# Designing a nanobody against a HicA family toxin

The target is a type II toxin-antitoxin system HicA family toxin from Lactobacillaceae, possibly one domain of it: MIKISSVEKLKAKFFKNPVAKDLKFNDAKKLLISYGCKLQNNSGGSHYAVTHINHSDTLILPKHTVPLKRYNIKQIRDFISDIENAEEEK

The starting binder is a nanobody of 120 residues: EVQLAESGGGLVEPGGSLRLSCAASGRTSSVNYLGWGRQAPGKQRELVATINSQGDTDYVDSVKGRFTISRDNAKNTVYLQMNSLKPEDTAVYYCNAIRILRTGSLDISWGQGTQVTVSS

All structures and outcomes here are model predictions, and none comes from an experiment. Numbering is sequential along each chain and follows no antibody scheme.

## The site

The target offers a partly hydrophobic N-terminal stretch (Ile2, Ile4, Val7), a helix end around Ile33 and Ser34, and an acidic C-terminal helix (Glu84, Glu87, Glu88). Of the nanobody's three binding loops, CDR1 starts mainly against the acidic helix, CDR2 against target Ile2, Lys3 and Ile33, and CDR3 between target Ile4 and Glu84. Each variant swaps binder residues in the incumbent, the best design so far, and is compared with it.

## Ile98 to Tyr

Swapping Ile98 to Tyr in CDR3 is predicted to improve binding, and the variant becomes the incumbent. The isoleucine rests against target Ile4, while the tyrosine finds no steady partner. The benefit may be indirect, since binder Ser29 gains a hydrogen bond to target Asn54 and contact with target Ile83.

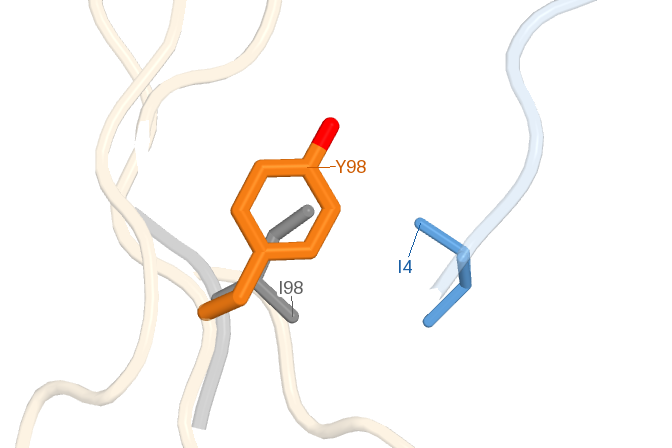
Ile98 to Tyr near target Ile4, with the old side chain gray, the new one orange and target residues blue. These views use one predicted model apiece and draw its polar contacts as dashes; the text goes by what most predictions agree on, which may be fewer bonds.

## Ser29 to Tyr

Ser29 to Tyr in CDR1 scores far below the incumbent. The serine engages target Asn54 and Ile83, and with tyrosine the model cannot place the binder confidently. The ring may lack room in this arrangement of the loop.

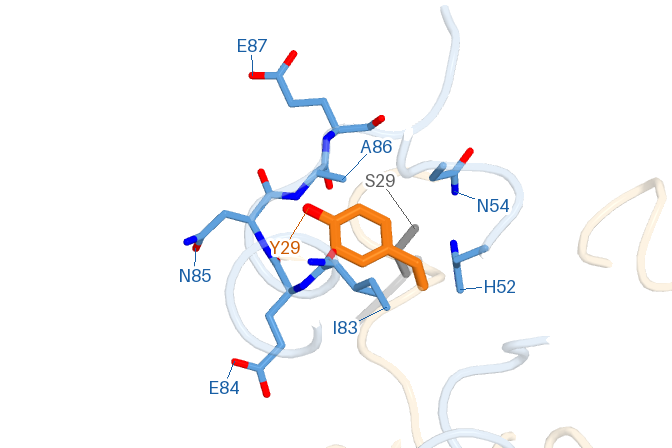
Ser29 to Tyr, overlaid on the earlier pose near target Asn54, Ile83 and Glu87.

## Ile100 to Leu

The CDR3 swap Ile100 to Leu underperforms badly in silico. Isoleucine lies against target Val7, Glu8 and Lys11, and its backbone bonds to that lysine. Leucine yields no reliable pose, which suggests that side-chain shape matters in this setting.

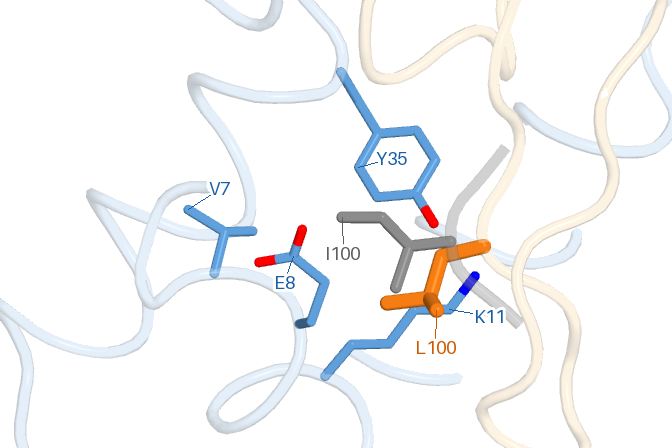
Ile100 to Leu, overlaid on the earlier pose near target Val7, Glu8 and Lys11.

## Asn32 to Arg

With Asn32 to Arg in CDR1, the model finds binding much less likely. Asparagine hydrogen-bonds to target Ser34 and touches target Tyr35. Arginine may be too long here, though its placement is uncertain.

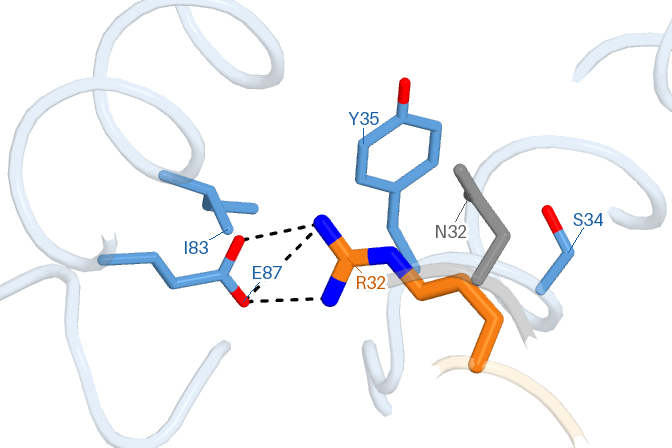
Asn32 to Arg near target Ser34 and Tyr35.

## Gly26 to Pro and Ser53 to Asn

Gly26 to Pro in CDR1, paired with Ser53 to Asn in CDR2, scores below the incumbent. The glycine grazes target Glu87, and the serine bonds to the backbone of target Ile33. No dependable pose emerges, and either a stiffened loop or a disturbed hydrogen bond could be responsible.

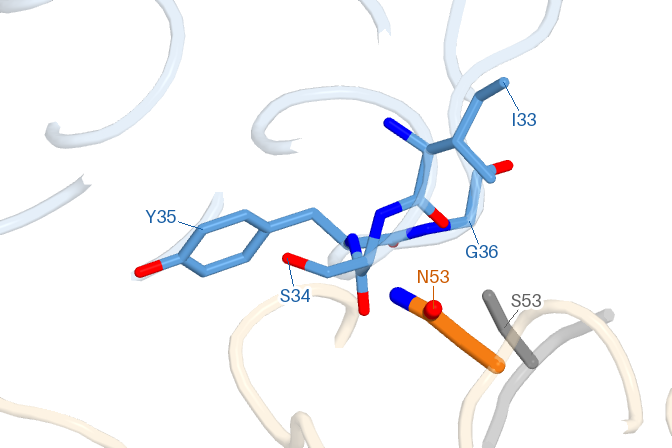
Ser53 to Asn, overlaid on the earlier pose near target Ile33 through Gly36.

## Tyr59 to Phe and Leu101 to Glu

Together, Tyr59 to Phe in CDR2 and Leu101 to Glu in CDR3 are predicted to impair binding severely. The tyrosine only brushes target Met1 and Ile2, as the leucine does target Lys11. Such faint contacts do not explain why the modelled complex becomes uncertain.

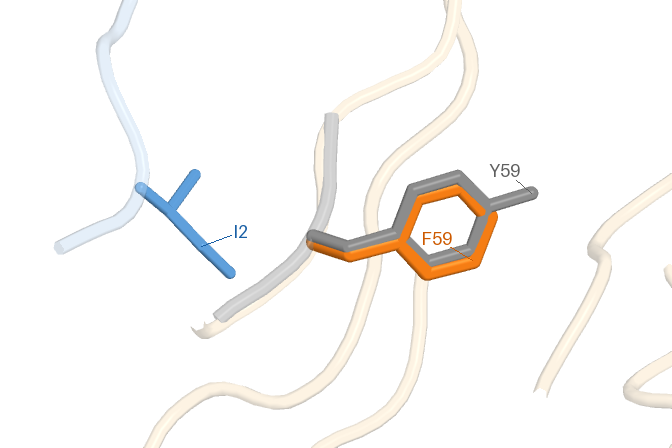
Tyr59 to Phe, overlaid on the earlier pose near target Ile2.

## Ser30 to Val

Ser30 to Val in CDR1 scores far below the incumbent. The serine sits against target Glu84, and the variant has no trustworthy pose. A branched, nonpolar group may suit this acidic surface poorly.

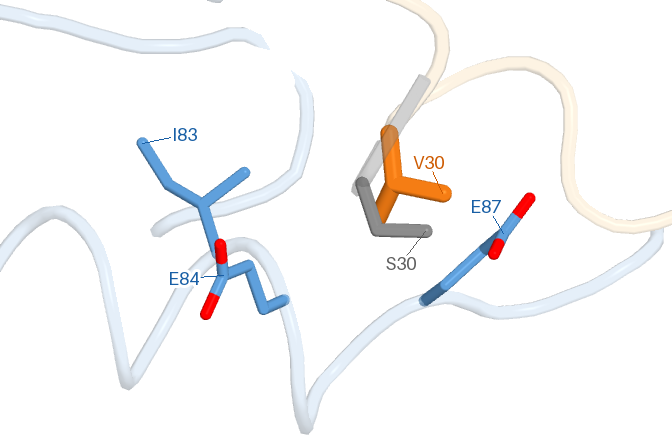
Ser30 to Val near target Ile83, Glu84 and Glu87.

## Gln54 to Asn and Ile100 to Leu

Combining Gln54 to Asn in CDR2 with Ile100 to Leu underperforms heavily in silico. The first swap shortens a side chain that touches target Ile33, and the binder's position is unresolved. Leu100 alone already causes a large drop, so the effect of binder Asn54 cannot be judged.

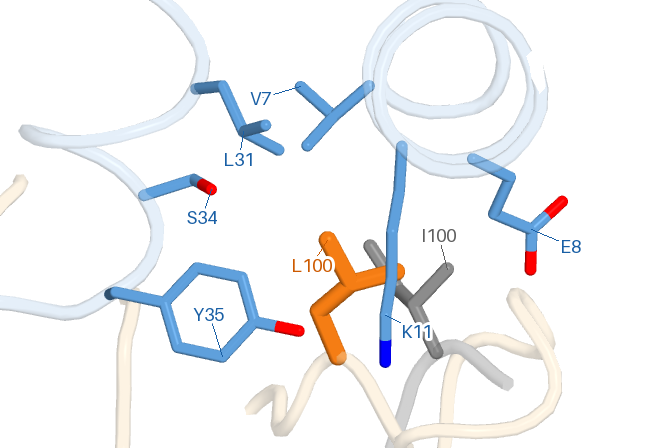
Ile100 to Leu near target Val7, Lys11 and Tyr35.

## Ser29 to Thr

Ser29 to Thr makes binding less likely, by the model. Threonine keeps the hydroxyl that serine offers target Asn54, yet gives no convincing pose. Its extra methyl may alter the local backbone or misalign that hydroxyl.

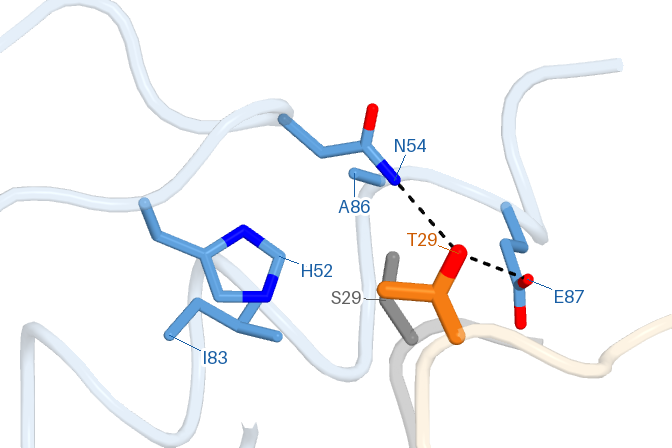
Ser29 to Thr near target His52, Asn54 and Ile83.

## Arg102 to Tyr

In CDR3, Arg102 to Tyr is predicted to impair binding sharply. The arginine lies on target Phe15, hydrogen-bonds to target Ser81 and forms a salt bridge with target Glu84. Tyrosine cannot supply the positive charge, which may be why the pose loses definition.

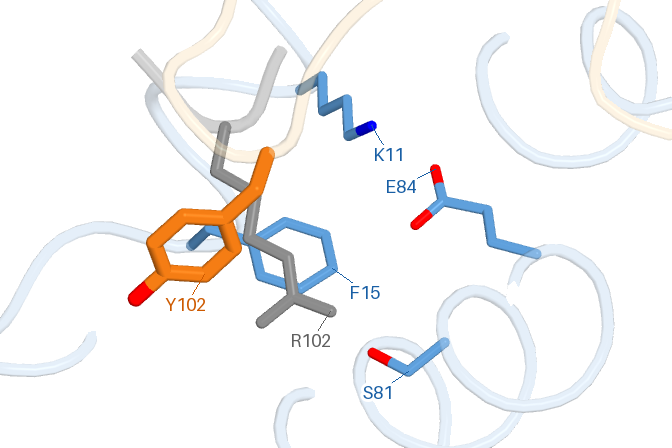
Arg102 to Tyr near target Phe15, Ser81 and Glu84.

## Asn32 to Ser

Asn32 to Ser outperforms the incumbent in silico and is carried forward with Tyr98. Where asparagine engages target Ser34 and Tyr35, the smaller serine simply rests on the former, and the pose shifts.

Binder Ser29 leaves target Ile83, settles against target Asn54 and gains a backbone hydrogen bond to target His52. Binder Leu47, in the framework, reaches target Ile2. In exchange, binder Ser30 loses target Glu84, and binder Asp58 loses its bond to target Lys3. A smaller residue at position 32 seems to allow a better overall seating.

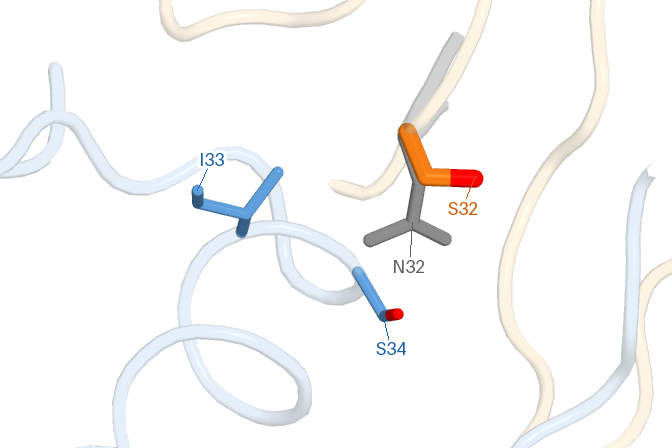
Asn32 to Ser near target Ile33 and Ser34, with the old binder overlaid on the new pose.

## Ser29 to Tyr, with Ser32 in place

Ser29 to Tyr now scores far above the incumbent and is kept. The serine's side-chain hydrogen bonds to target Asn54 and Glu87 go, but its backbone bonds to target His52 and Glu87 remain. The tyrosine spreads over target Asn54, Ala86, Glu87 and Lys90. Nearby, binder Gly26 gains a backbone bond to target Lys90 and binder Arg27 a salt bridge with target Glu88, while binder Arg102 loses a bond to target Asn85.

Only Ser32 distinguishes this variant from the earlier tyrosine one, so the shifted pose probably makes room for the ring. A swap's value depends on the design that receives it.

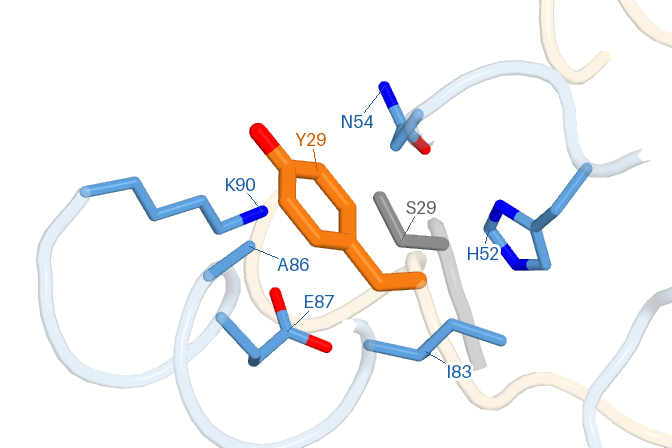
Ser29 to Tyr near target His52, Asn54, Ala86, Glu87 and Lys90.

## Val31 to Ile and Ile100 to Leu

Val31 to Ile in CDR1, together with Ile100 to Leu, is predicted to improve binding, and both swaps are kept. Position 31 only skims target Ser34 and Gly36 with either side chain. Binder Ile100 by now lies against target Ser34 and Tyr35, and leucine extends that contact to target Val7. Binder Tyr33 also gains a bond to the backbone of target Ser5. The changed surroundings may explain why leucine is now tolerated, but neither swap can take sole credit.

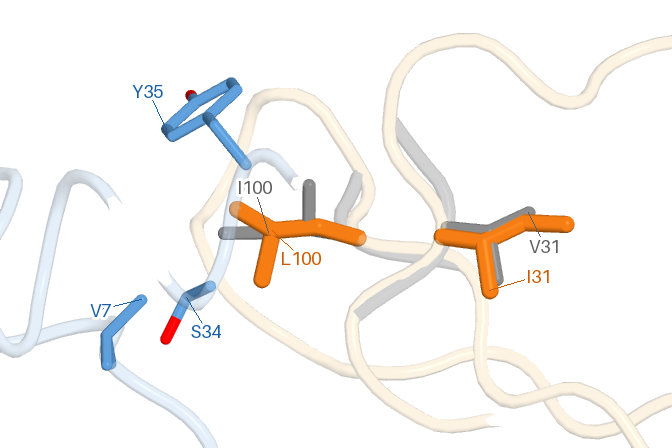
Ile100 to Leu and Val31 to Ile, with target Val7, Ser34 and Tyr35.

## Arg27 to Ile

Arg27 to Ile in CDR1 underperforms in silico. Arginine touches target Glu87 and pairs with target Glu88, whereas isoleucine holds no lasting contact. Binder Gly26 and Thr28 lose their backbone bonds, and binder Tyr29 loses target Ala86, although binder Arg102 gains a bond to the backbone of target Glu84. The salt bridge appears to help hold this stretch of CDR1 in place.

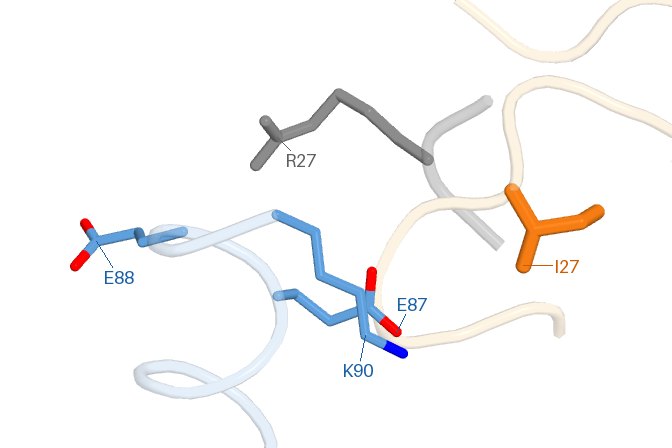
Arg27 to Ile near target Glu87, Glu88 and Lys90.

## Arg102 to Pro

Arg102 to Pro leaves the design far less likely to bind, by the model. Arginine makes a salt bridge with target Glu84 and a backbone bond to target Lys11, while proline only touches target Phe15. As with tyrosine, lost charge is a likely cause, and proline may also distort the loop.

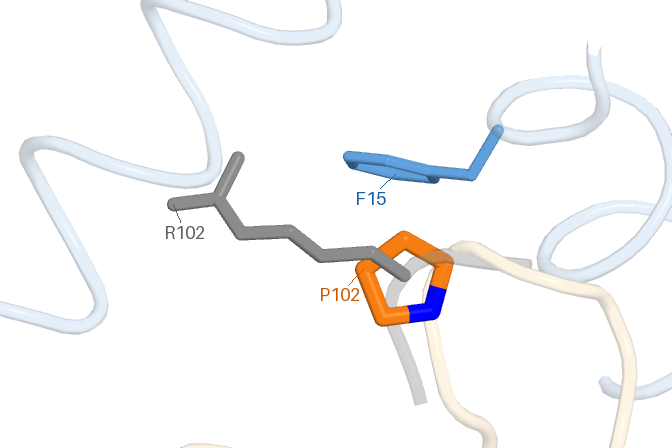
Arg102 to Pro near target Phe15, with the old binder overlaid on the new pose.

## Arg27 to His and Asp58 to Leu

Arg27 to His, with Asp58 to Leu in CDR2, scores far below the incumbent. Mostly neutral histidine is a poor replacement in the salt bridge with target Glu88. The aspartate touches target Ile2 and bonds to the backbone of target Lys3, a bond leucine's side chain cannot make. Either loss could underlie the lack of a settled pose.

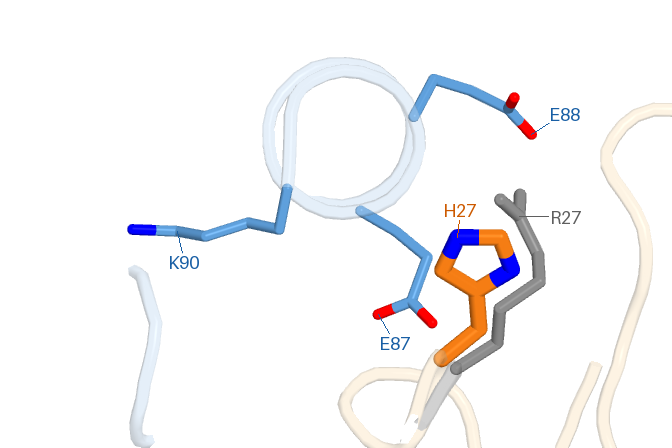
Arg27 to His near target Glu87, Glu88 and Lys90.

## Tyr33 to Asp

Tyr33 to Asp in CDR1 is predicted to impair binding greatly. The tyrosine covers target Ile4 and bonds to the backbone of target Ser5. A short, charged aspartate probably does neither, and the model finds no secure placement.

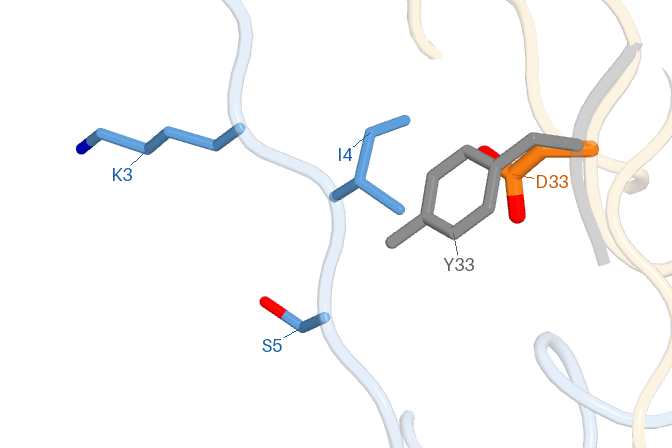
Tyr33 to Asp, overlaid on the earlier pose near target Lys3, Ile4 and Ser5.

## The resulting design

The best design carries Ser29 to Tyr, Val31 to Ile, Asn32 to Ser, Ile98 to Tyr and Ile100 to Leu. It scores far above the start and has a confidently predicted interface, in which binder Tyr98 does touch target Ile4.

Its sequence is: EVQLAESGGGLVEPGGSLRLSCAASGRTYSISYLGWGRQAPGKQRELVATINSQGDTDYVDSVKGRFTISRDNAKNTVYLQMNSLKPEDTAVYYCNAYRLLRTGSLDISWGQGTQVTVSS

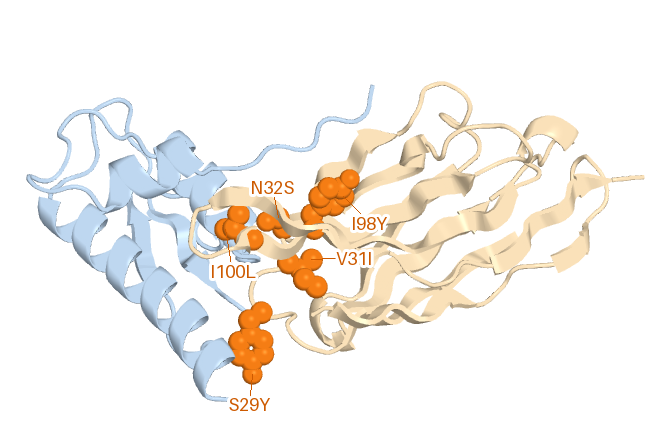
The whole complex, with the target pale blue, the binder pale orange and the changed side chains as orange spheres.

## What this target wants

The predictions favor arginines at binder positions 27 and 102, facing target Glu88 and Glu84. They favor a small serine at 32 and, with it present, a tyrosine at 29 lying along the target's C-terminal end. Binder Tyr33 and Tyr98 cover target Ile4, and an aliphatic residue at 100 meets target Val7 and Tyr35, with leucine favored only in the later design alongside Ile31. In CDR2, polar Ser53, Gln54 and Asp58 bond to the target's backbone.

The predictions argue against removing either arginine, and against arginine at 32 or aspartate at 33. Threonine at 29 and valine at 30 are also disfavored, though both are tested only before the pose shifts.